Client: Which surface does this minibinder cover on its target, a DUF2505 domain-containing protein from Corynebacterium?

Target sequence: MSASKTEQRDFAQPIDRVYEICCSEEFLLRSGGTSERPVTIVDSRYEHRDDGSVFSEATAEQVMQPPEDAGEDAKPKTLRMTQSSTVFPLENGSFRIESEASLPGNTGRMSITFRYSASSGGVEQGETNQVGEKPLGCHVEAKATAKSRIPVVGRKLEKSVVSSLGSSLDRTIERINNLATQTRGQ

Starting binder: GVEKELKAFVKLFDREKSKFDPEFVDSIYDLIDDAKEFIKEGKFKEASLLLPLLEFLHYSSFYPFFNN

A model of the two together, with the target as the first chain:
């Protein structure tokens, strides 16, 4: 039993640039925490495989502070999650990333496949033949799947896992855009 | 107890829910309602299993690889 959700977006980055960013250690191993909600990467792997794919795996920890009115002296809880991603080679103007993680206590699994493809980045831009050039934009389709082993609430849990896909994709695009505007390290 | 912990979670989630998709927020409240019903029926074991999953879902929405 599983739940899935699909989201699509267009954004203004050339596919070659998106691929370069998505293969980078900075993109794949970023903690994503903030000063208010720090996240620490406590273990990581990053490797280029013989088939041309790029693999990453990271274990991240975030400390959950006890609620202010917990009554007793409640202890902080640590949320820990391991995620892996495989970036497949760019071919014919498209590539994909497959990401996976386990739910807490090995009670299930969640995955996302991102498919990036070259696009015009918009509708028509005048009807001229200024054309034949590389597309200036990118289209992404993301599909999240969640499968739970918990019988009583498993279907609702699966739905909750996939229901944040849209905002997750928007944040991913924002990260790609931010990295694309930095001066490229070589 | 689990009822007190659930109330604390709800208070925290209410404060931060504007950061999340409405669909996600609705699904979390649906699970919260299930936990409340378990407690009302005296099924405290079931509520105690559900609360950590709610906490995970809340915190995983900040986890960088899926929620950047």
């Amino acid at each position: 039993m599983s739940a899935s959700k699909t989201e699509q977006r267009d954004f203004a980055q050339p596919i070659d640039r998106v691929y370069e960013i998505c293969c980078s250690e900075e993109f794949l191993l970023r903690s994503g925490g903030t000063s208010e909600r720090p996240v620490t990467i406590v273990d990581s792997r990053y490797e280029h495989r013989d088939d041309g794919s790029v693999f990453s795996e990271a274990t991240a920890e975030q400390v959950m502070q006890p609620p202010e009115d917990a009554g007793e002296d409640a202890k902080p809880k640590t949320l820990r999650m391991t995620q892996s991603s495989t970036v497949f080679p760019l071919e014919n103007g498209s590539f994909r990333i497959e990401s996976e993680a386990s739910l807490p206590g090995n009670t299930g699994r969640m995955s996302i496949t991102f498919r990036y493809s070259a696009s015009s980045g918009g509708v028509e831009q005048g009807e001229t033949n200024q054309v034949g050039e590389k597309p200036l934009g990118c289209h992404v389709e993301a599909k999240a799947t969640a499968k739970s082993r918990i019988p009583v609430v498993g279907r609702k849990l699966e739905k909750s896992v996939v229901s944040s896909l849209g905002s997750s994709l928007d944040r991913t695009i924002e990260r790609i855009n931010n990295l694309a505007t930095q001066t490229r390290g070589q | 107890g689990v009822e007190k912990e659930l109330k604390a979670f709800v208070k925290l989630f209410d404060r931060e829910k504007s950061k999340f998709d409405p669909e996600f927020v609705d699904s979390i409240y649906d699970l919260i309602d299930d936990a409340k019903e378990f407690i009302k029926e005296g099924k405290f074991k079931e509520a105690s299993l559900l609360l950590p999953l709610l906490e995970f879902l809340h915190y995983s929405s900040f986890y960088p690889f899926f929620n950047n």

Consultant: It covers a largely hydrophobic surface, including the target's strand residues Met64, Met81 and Leu103 and helical residues Val153 and Leu157, bordered by charged and polar groups. All structures and binding effects here are computed, not measured.

Client: The binder's loop residue Asn67 grazes target Arg171. What is the verdict on Asn67Ile: tighter, looser or the same?

Consultant: About the same, as predicted, so the starting design stays. Ile67 gains a backbone hydrogen bond to target Arg175, apparently of little value.

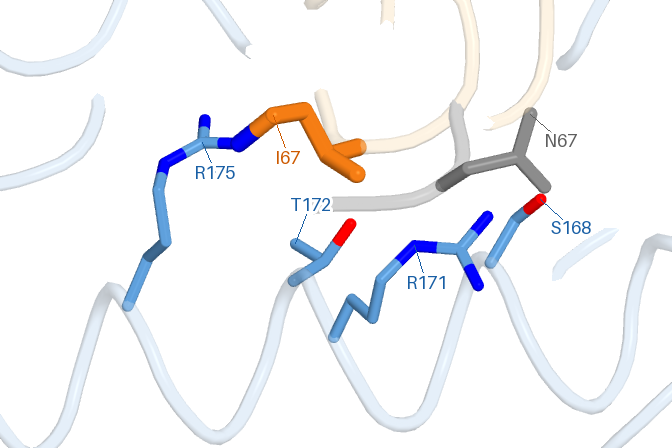
Asn67Ile near target Arg171 and Arg175, with the old binder laid onto the new pose, the old side chain gray, the new orange and target residues blue. Here and below, any dashes link polar atoms that lie close in one sampled model; the text counts only contacts that most of the models share.

Client: Pro64, in the same binder loop, brushes target Arg30. Would Pro64Gln be worth keeping?

Consultant: Not especially; predicted binding barely changes, so it is left out. Gln64 only skims target Ala60 and Gln83, probably too lightly to matter.

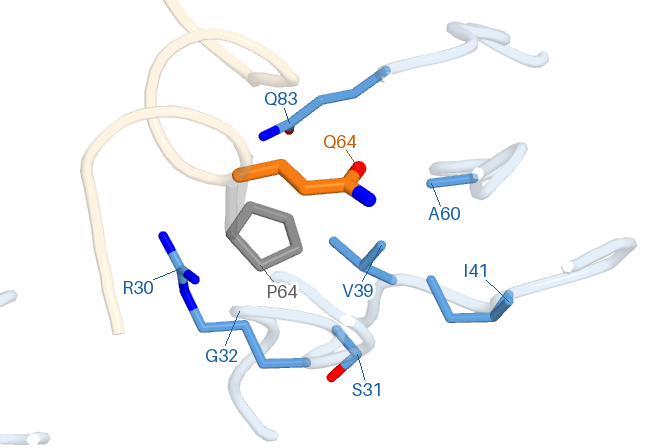
Pro64Gln with target Arg30, Ala60 and Gln83.

Client: Glu55, in binder helix 3, rests against target Met64 and forms a salt bridge with Lys77. True or false: Glu55Tyr strengthens binding.

Consultant: False; modelled binding is essentially unchanged, and Glu55 stays. Tyrosine keeps the Met64 contact but loses the salt bridge, and the pose shifts. The bridge may be dispensable, or the shift may compensate.

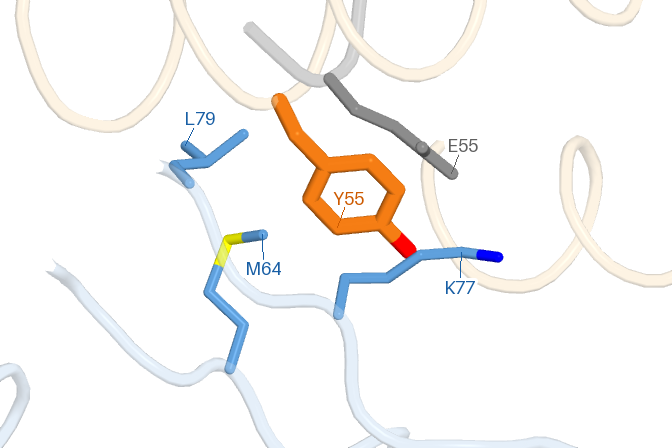
Glu55Tyr with target Met64, Lys77 and Leu79.

Client: Asp34, in binder helix 2, lies against target Lys156 and pairs with its charge. Is Asp34Ser favourable or unfavourable?

Consultant: Favourable in the prediction, making this mutant the best design so far. Serine hydrogen-bonds to Lys156 instead. Binder Ser27 gains a backbone hydrogen bond to target Ser160 and binder Leu49 meets target Ile150, although binder Phe38 loses target Val152. The smaller residue may let the helices settle better.

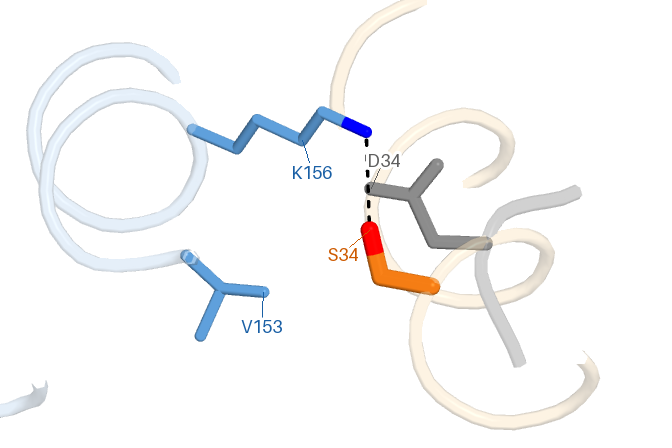
Asp34Ser with target Val153 and Lys156.

Client: With Ser34 in place, Phe38 in binder helix 2 leans on target Val153. What is the impact of Phe38Val?

Consultant: Predicted binding strength decreases, so Phe38 stays. Valine makes no lasting target contact; though hydrophobic, it is probably too short.

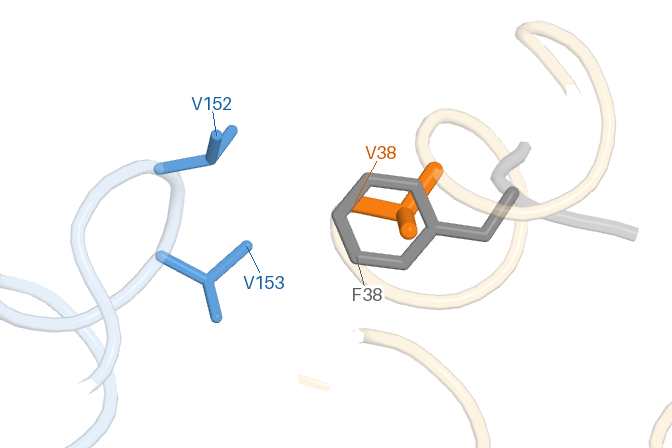
Phe38Val with target Val152 and Val153.

Client: Leu31, in binder helix 2, nestles against target Lys156 and Leu157. Is binding tighter, looser or the same with Leu31Gln?

Consultant: Far looser, by prediction, and Leu31 is retained. The mutant cannot be placed reliably on the target, so its contacts are unknown. Burying a polar amide where leucine sits is plausibly costly.

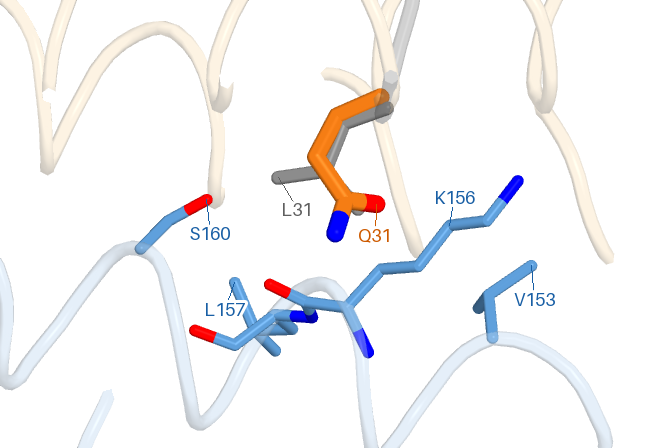
Leu31Gln with target Val153, Lys156 and Leu157.

Client: Back at binder Phe38, which touches target Val153, would Phe38Asp be worth adopting?

Consultant: No, computed binding declines. Aspartate, like valine, fails to hold a target contact, suggesting that the shared problem is losing the ring's reach.

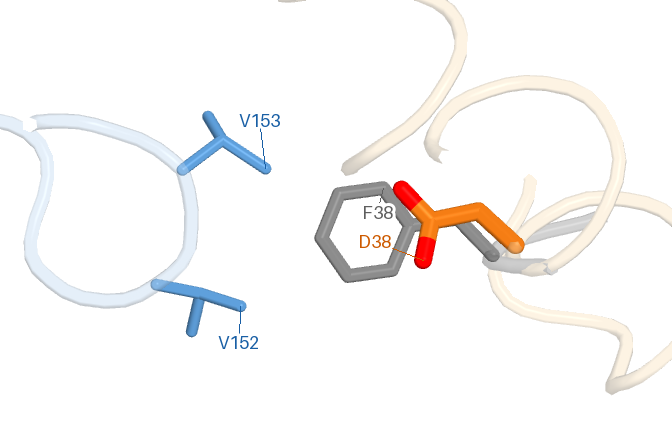
Phe38Asp with target Val152 and Val153.

Client: Leu12, in binder helix 1, just reaches target Pro67, while binder loop residue Tyr63 now contacts target Ser31. True or false: Leu12Glu together with Tyr63His strengthens binding.

Consultant: True, predicted binding improves, and both join Ser34 in the best design so far. Glu12 forms a salt bridge with target Arg37, while His63 has no consistent partner in this model. The charge pair may help, but neither substitution is tested alone, so neither can take the credit.

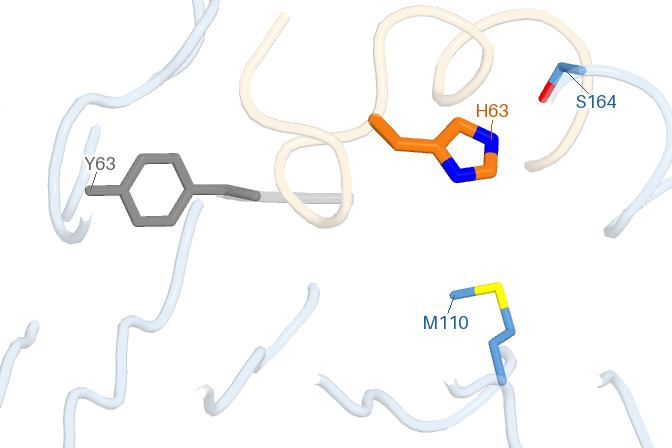
Tyr63His near target Met110 and Ser164, with the old binder laid onto the new pose.

Client: The binder's loop residue Asp21 hydrogen-bonds to target Ser167. Is Asp21Glu favourable or unfavourable?

Consultant: Unfavourable for predicted binding, so Asp21 stays. Glutamate still bonds to Ser167 and also reaches its backbone, so the contacts do not explain the decline.

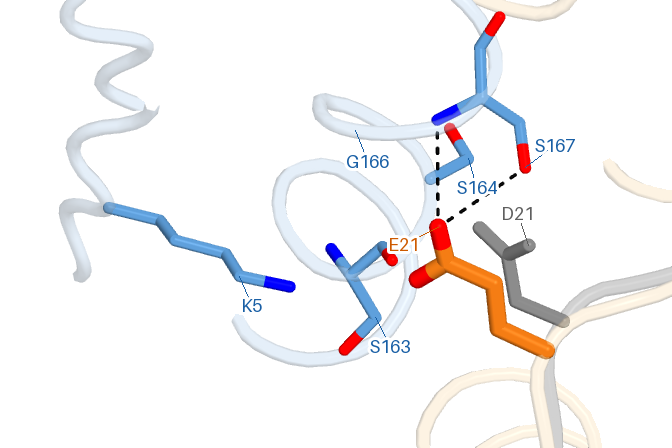
Asp21Glu with target Lys5, Ser163 and Ser167.

Client: Phe56, in binder helix 3, sits among target Met81, Leu103, Pro104 and Met110. How does Phe56Tyr affect binding strength?

Consultant: It is expected to decrease, and Phe56 is kept. Tyrosine trades target Met110 for Leu79 and the pose shifts. Binder Tyr59, Phe62 and Phe65 lose contacts, despite gains elsewhere. The added hydroxyl probably suits this greasy pocket poorly.

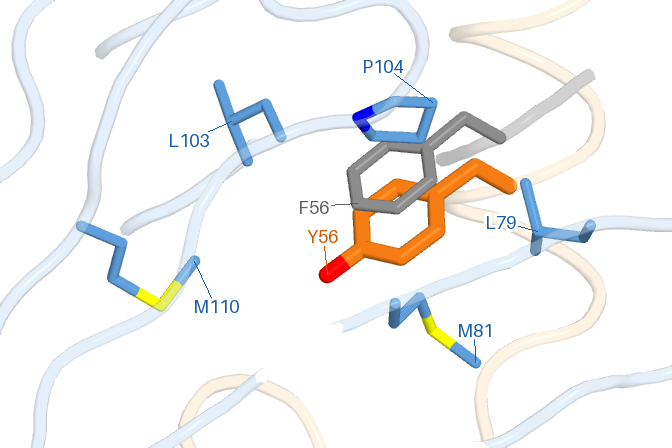
Phe56Tyr with target Leu79, Met81, Leu103, Pro104 and Met110.

Client: Pro52, in binder helix 3, has no stable contact with the target. What is the verdict on Pro52Phe: tighter, looser or the same?

Consultant: Much tighter, as modelled, and this mutant becomes the best design so far. Phe52 lies against target Met64, Lys77 and Pro104. Binder Lys4 and Glu5 also gain contacts along the target loop bearing Ala70 and Ala74, while binder Tyr59, Phe62 and Phe65 give some up. The ring likely fills unused hydrophobic space, and removing proline may also steady the helix.

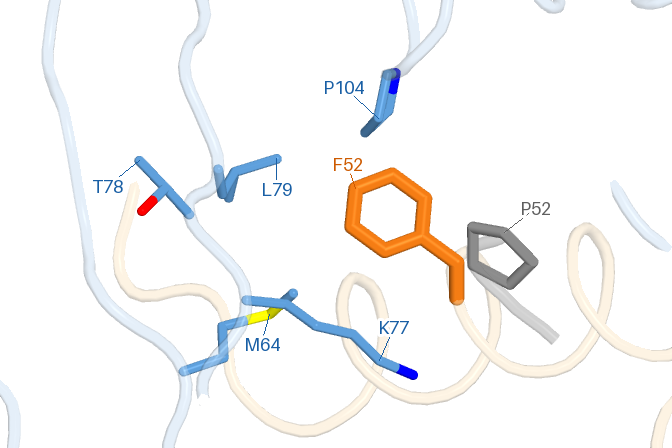
Pro52Phe with target Met64, Lys77 and Pro104.

Client: In that design, Lys11 in binder helix 1 forms a salt bridge with target Asp69, and Leu53 in binder helix 3 touches target Pro104 and Leu157. Would Lys11Gln plus Leu53Ile be worth keeping?

Consultant: No, predicted binding declines sharply. Gln11 loses the bridge, Ile53 keeps only Leu157, and neighbouring binder Phe52 loses target Met64. The missing charge, isoleucine's branching near the backbone, or both could be responsible.

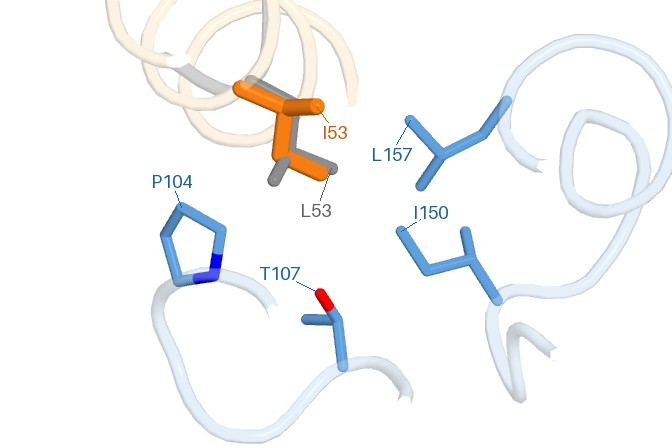
Leu53Ile with target Pro104, Thr107, Ile150 and Leu157.

Client: Leu50, in binder helix 3, contacts target Val153. True or false: Leu50Met strengthens binding.

Consultant: False; computed binding gets weaker, so Leu50 stays. Methionine still reaches Val153, but binder Phe38 loses target Val152. The longer, more flexible chain may fit this patch less snugly.

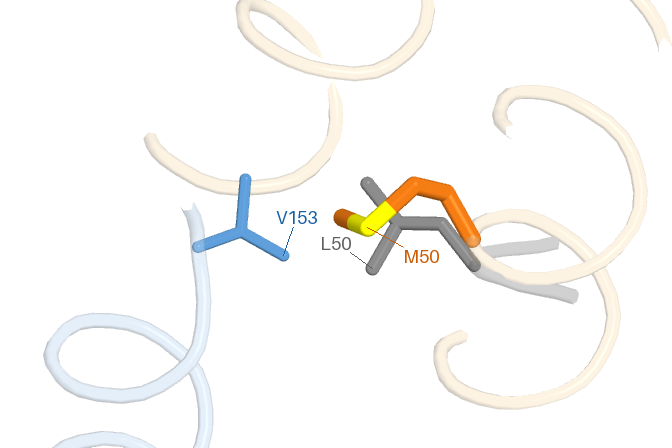
Leu50Met with target Val153.

Client: At that same binder leucine beside target Val153, is Leu50Tyr favourable or unfavourable?

Consultant: Strongly unfavourable in the prediction, so it is dropped. Tyrosine also touches Val153, and binder Leu49 gains target Ile150, but binder Glu12, Glu23 and Leu31 lose contacts. Together with methionine, this suggests a site shaped for leucine, where a bulky ring disturbs the wider interface.

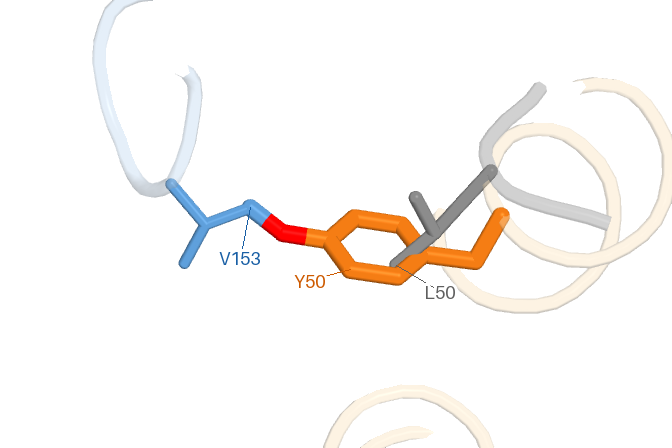
Leu50Tyr with target Val153.

Client: The binder's loop residue Asn67 still only skims target Arg171. What is the impact of Asn67Ser?

Consultant: Predicted binding strength is about unchanged, and Asn67 remains. Serine lightly touches target Arg30 and Arg171. Binder Glu16 loses its salt bridge to target Arg37 and binder Phe65 loses target Ile112, at no evident cost. As with isoleucine, this position seems to contribute little.

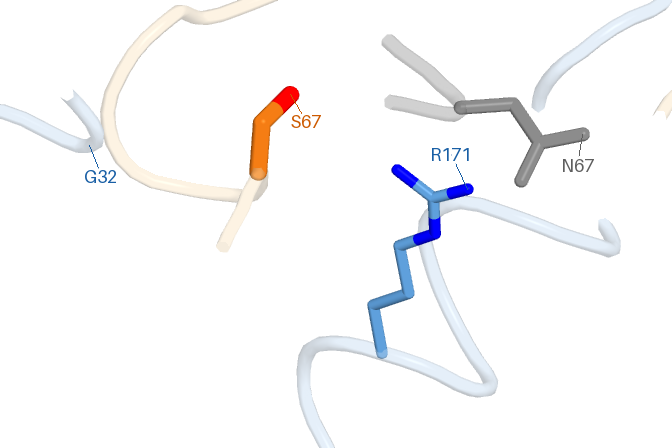
Asn67Ser with target Gly32 and Arg171.

Client: Which design is best overall?

Consultant: The one carrying Leu12Glu, Asp34Ser, Pro52Phe and Tyr63His: GVEKELKAFVKEFDREKSKFDPEFVDSIYDLIDSAKEFIKEGKFKEASLLLFLLEFLHYSSFHPFFNN

It is predicted to bind far better than the start, with a confidently modelled interface. In this model, binder Glu12 rests on target Pro67 instead of pairing with Arg37, and binder His63 hydrogen-bonds to target Gln83, Thr172 and Arg175, so the reason that pair helps remains uncertain.

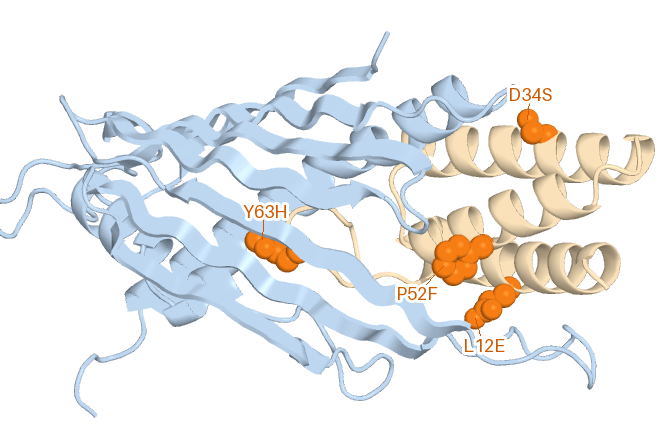
The final complex, with the target pale blue, the binder pale orange and side chains that differ from the start as orange spheres.

Client: What does this target want from a binder?

Consultant: The predictions favour a closely fitted hydrophobic face. On the binder, that means phenylalanine at 52 against target Met64 and Pro104, at 56 against target Met81 and Leu103, and at 38 to reach target Val153. It also means leucine at 31 and 50, and possibly 53, along the target helix bearing Val153 and Leu157.

Around that face, they favour a small hydrogen-bonding serine at binder position 34, aspartate over glutamate at 21, and Glu12 with His63 as a pair. Binder positions 55, 64 and 67 tolerate the substitutions tried without benefiting. The predictions argue against shortening 38, adding polar groups at 31 or 56, putting longer or bulkier residues at 50, and combining Lys11Gln with Leu53Ile.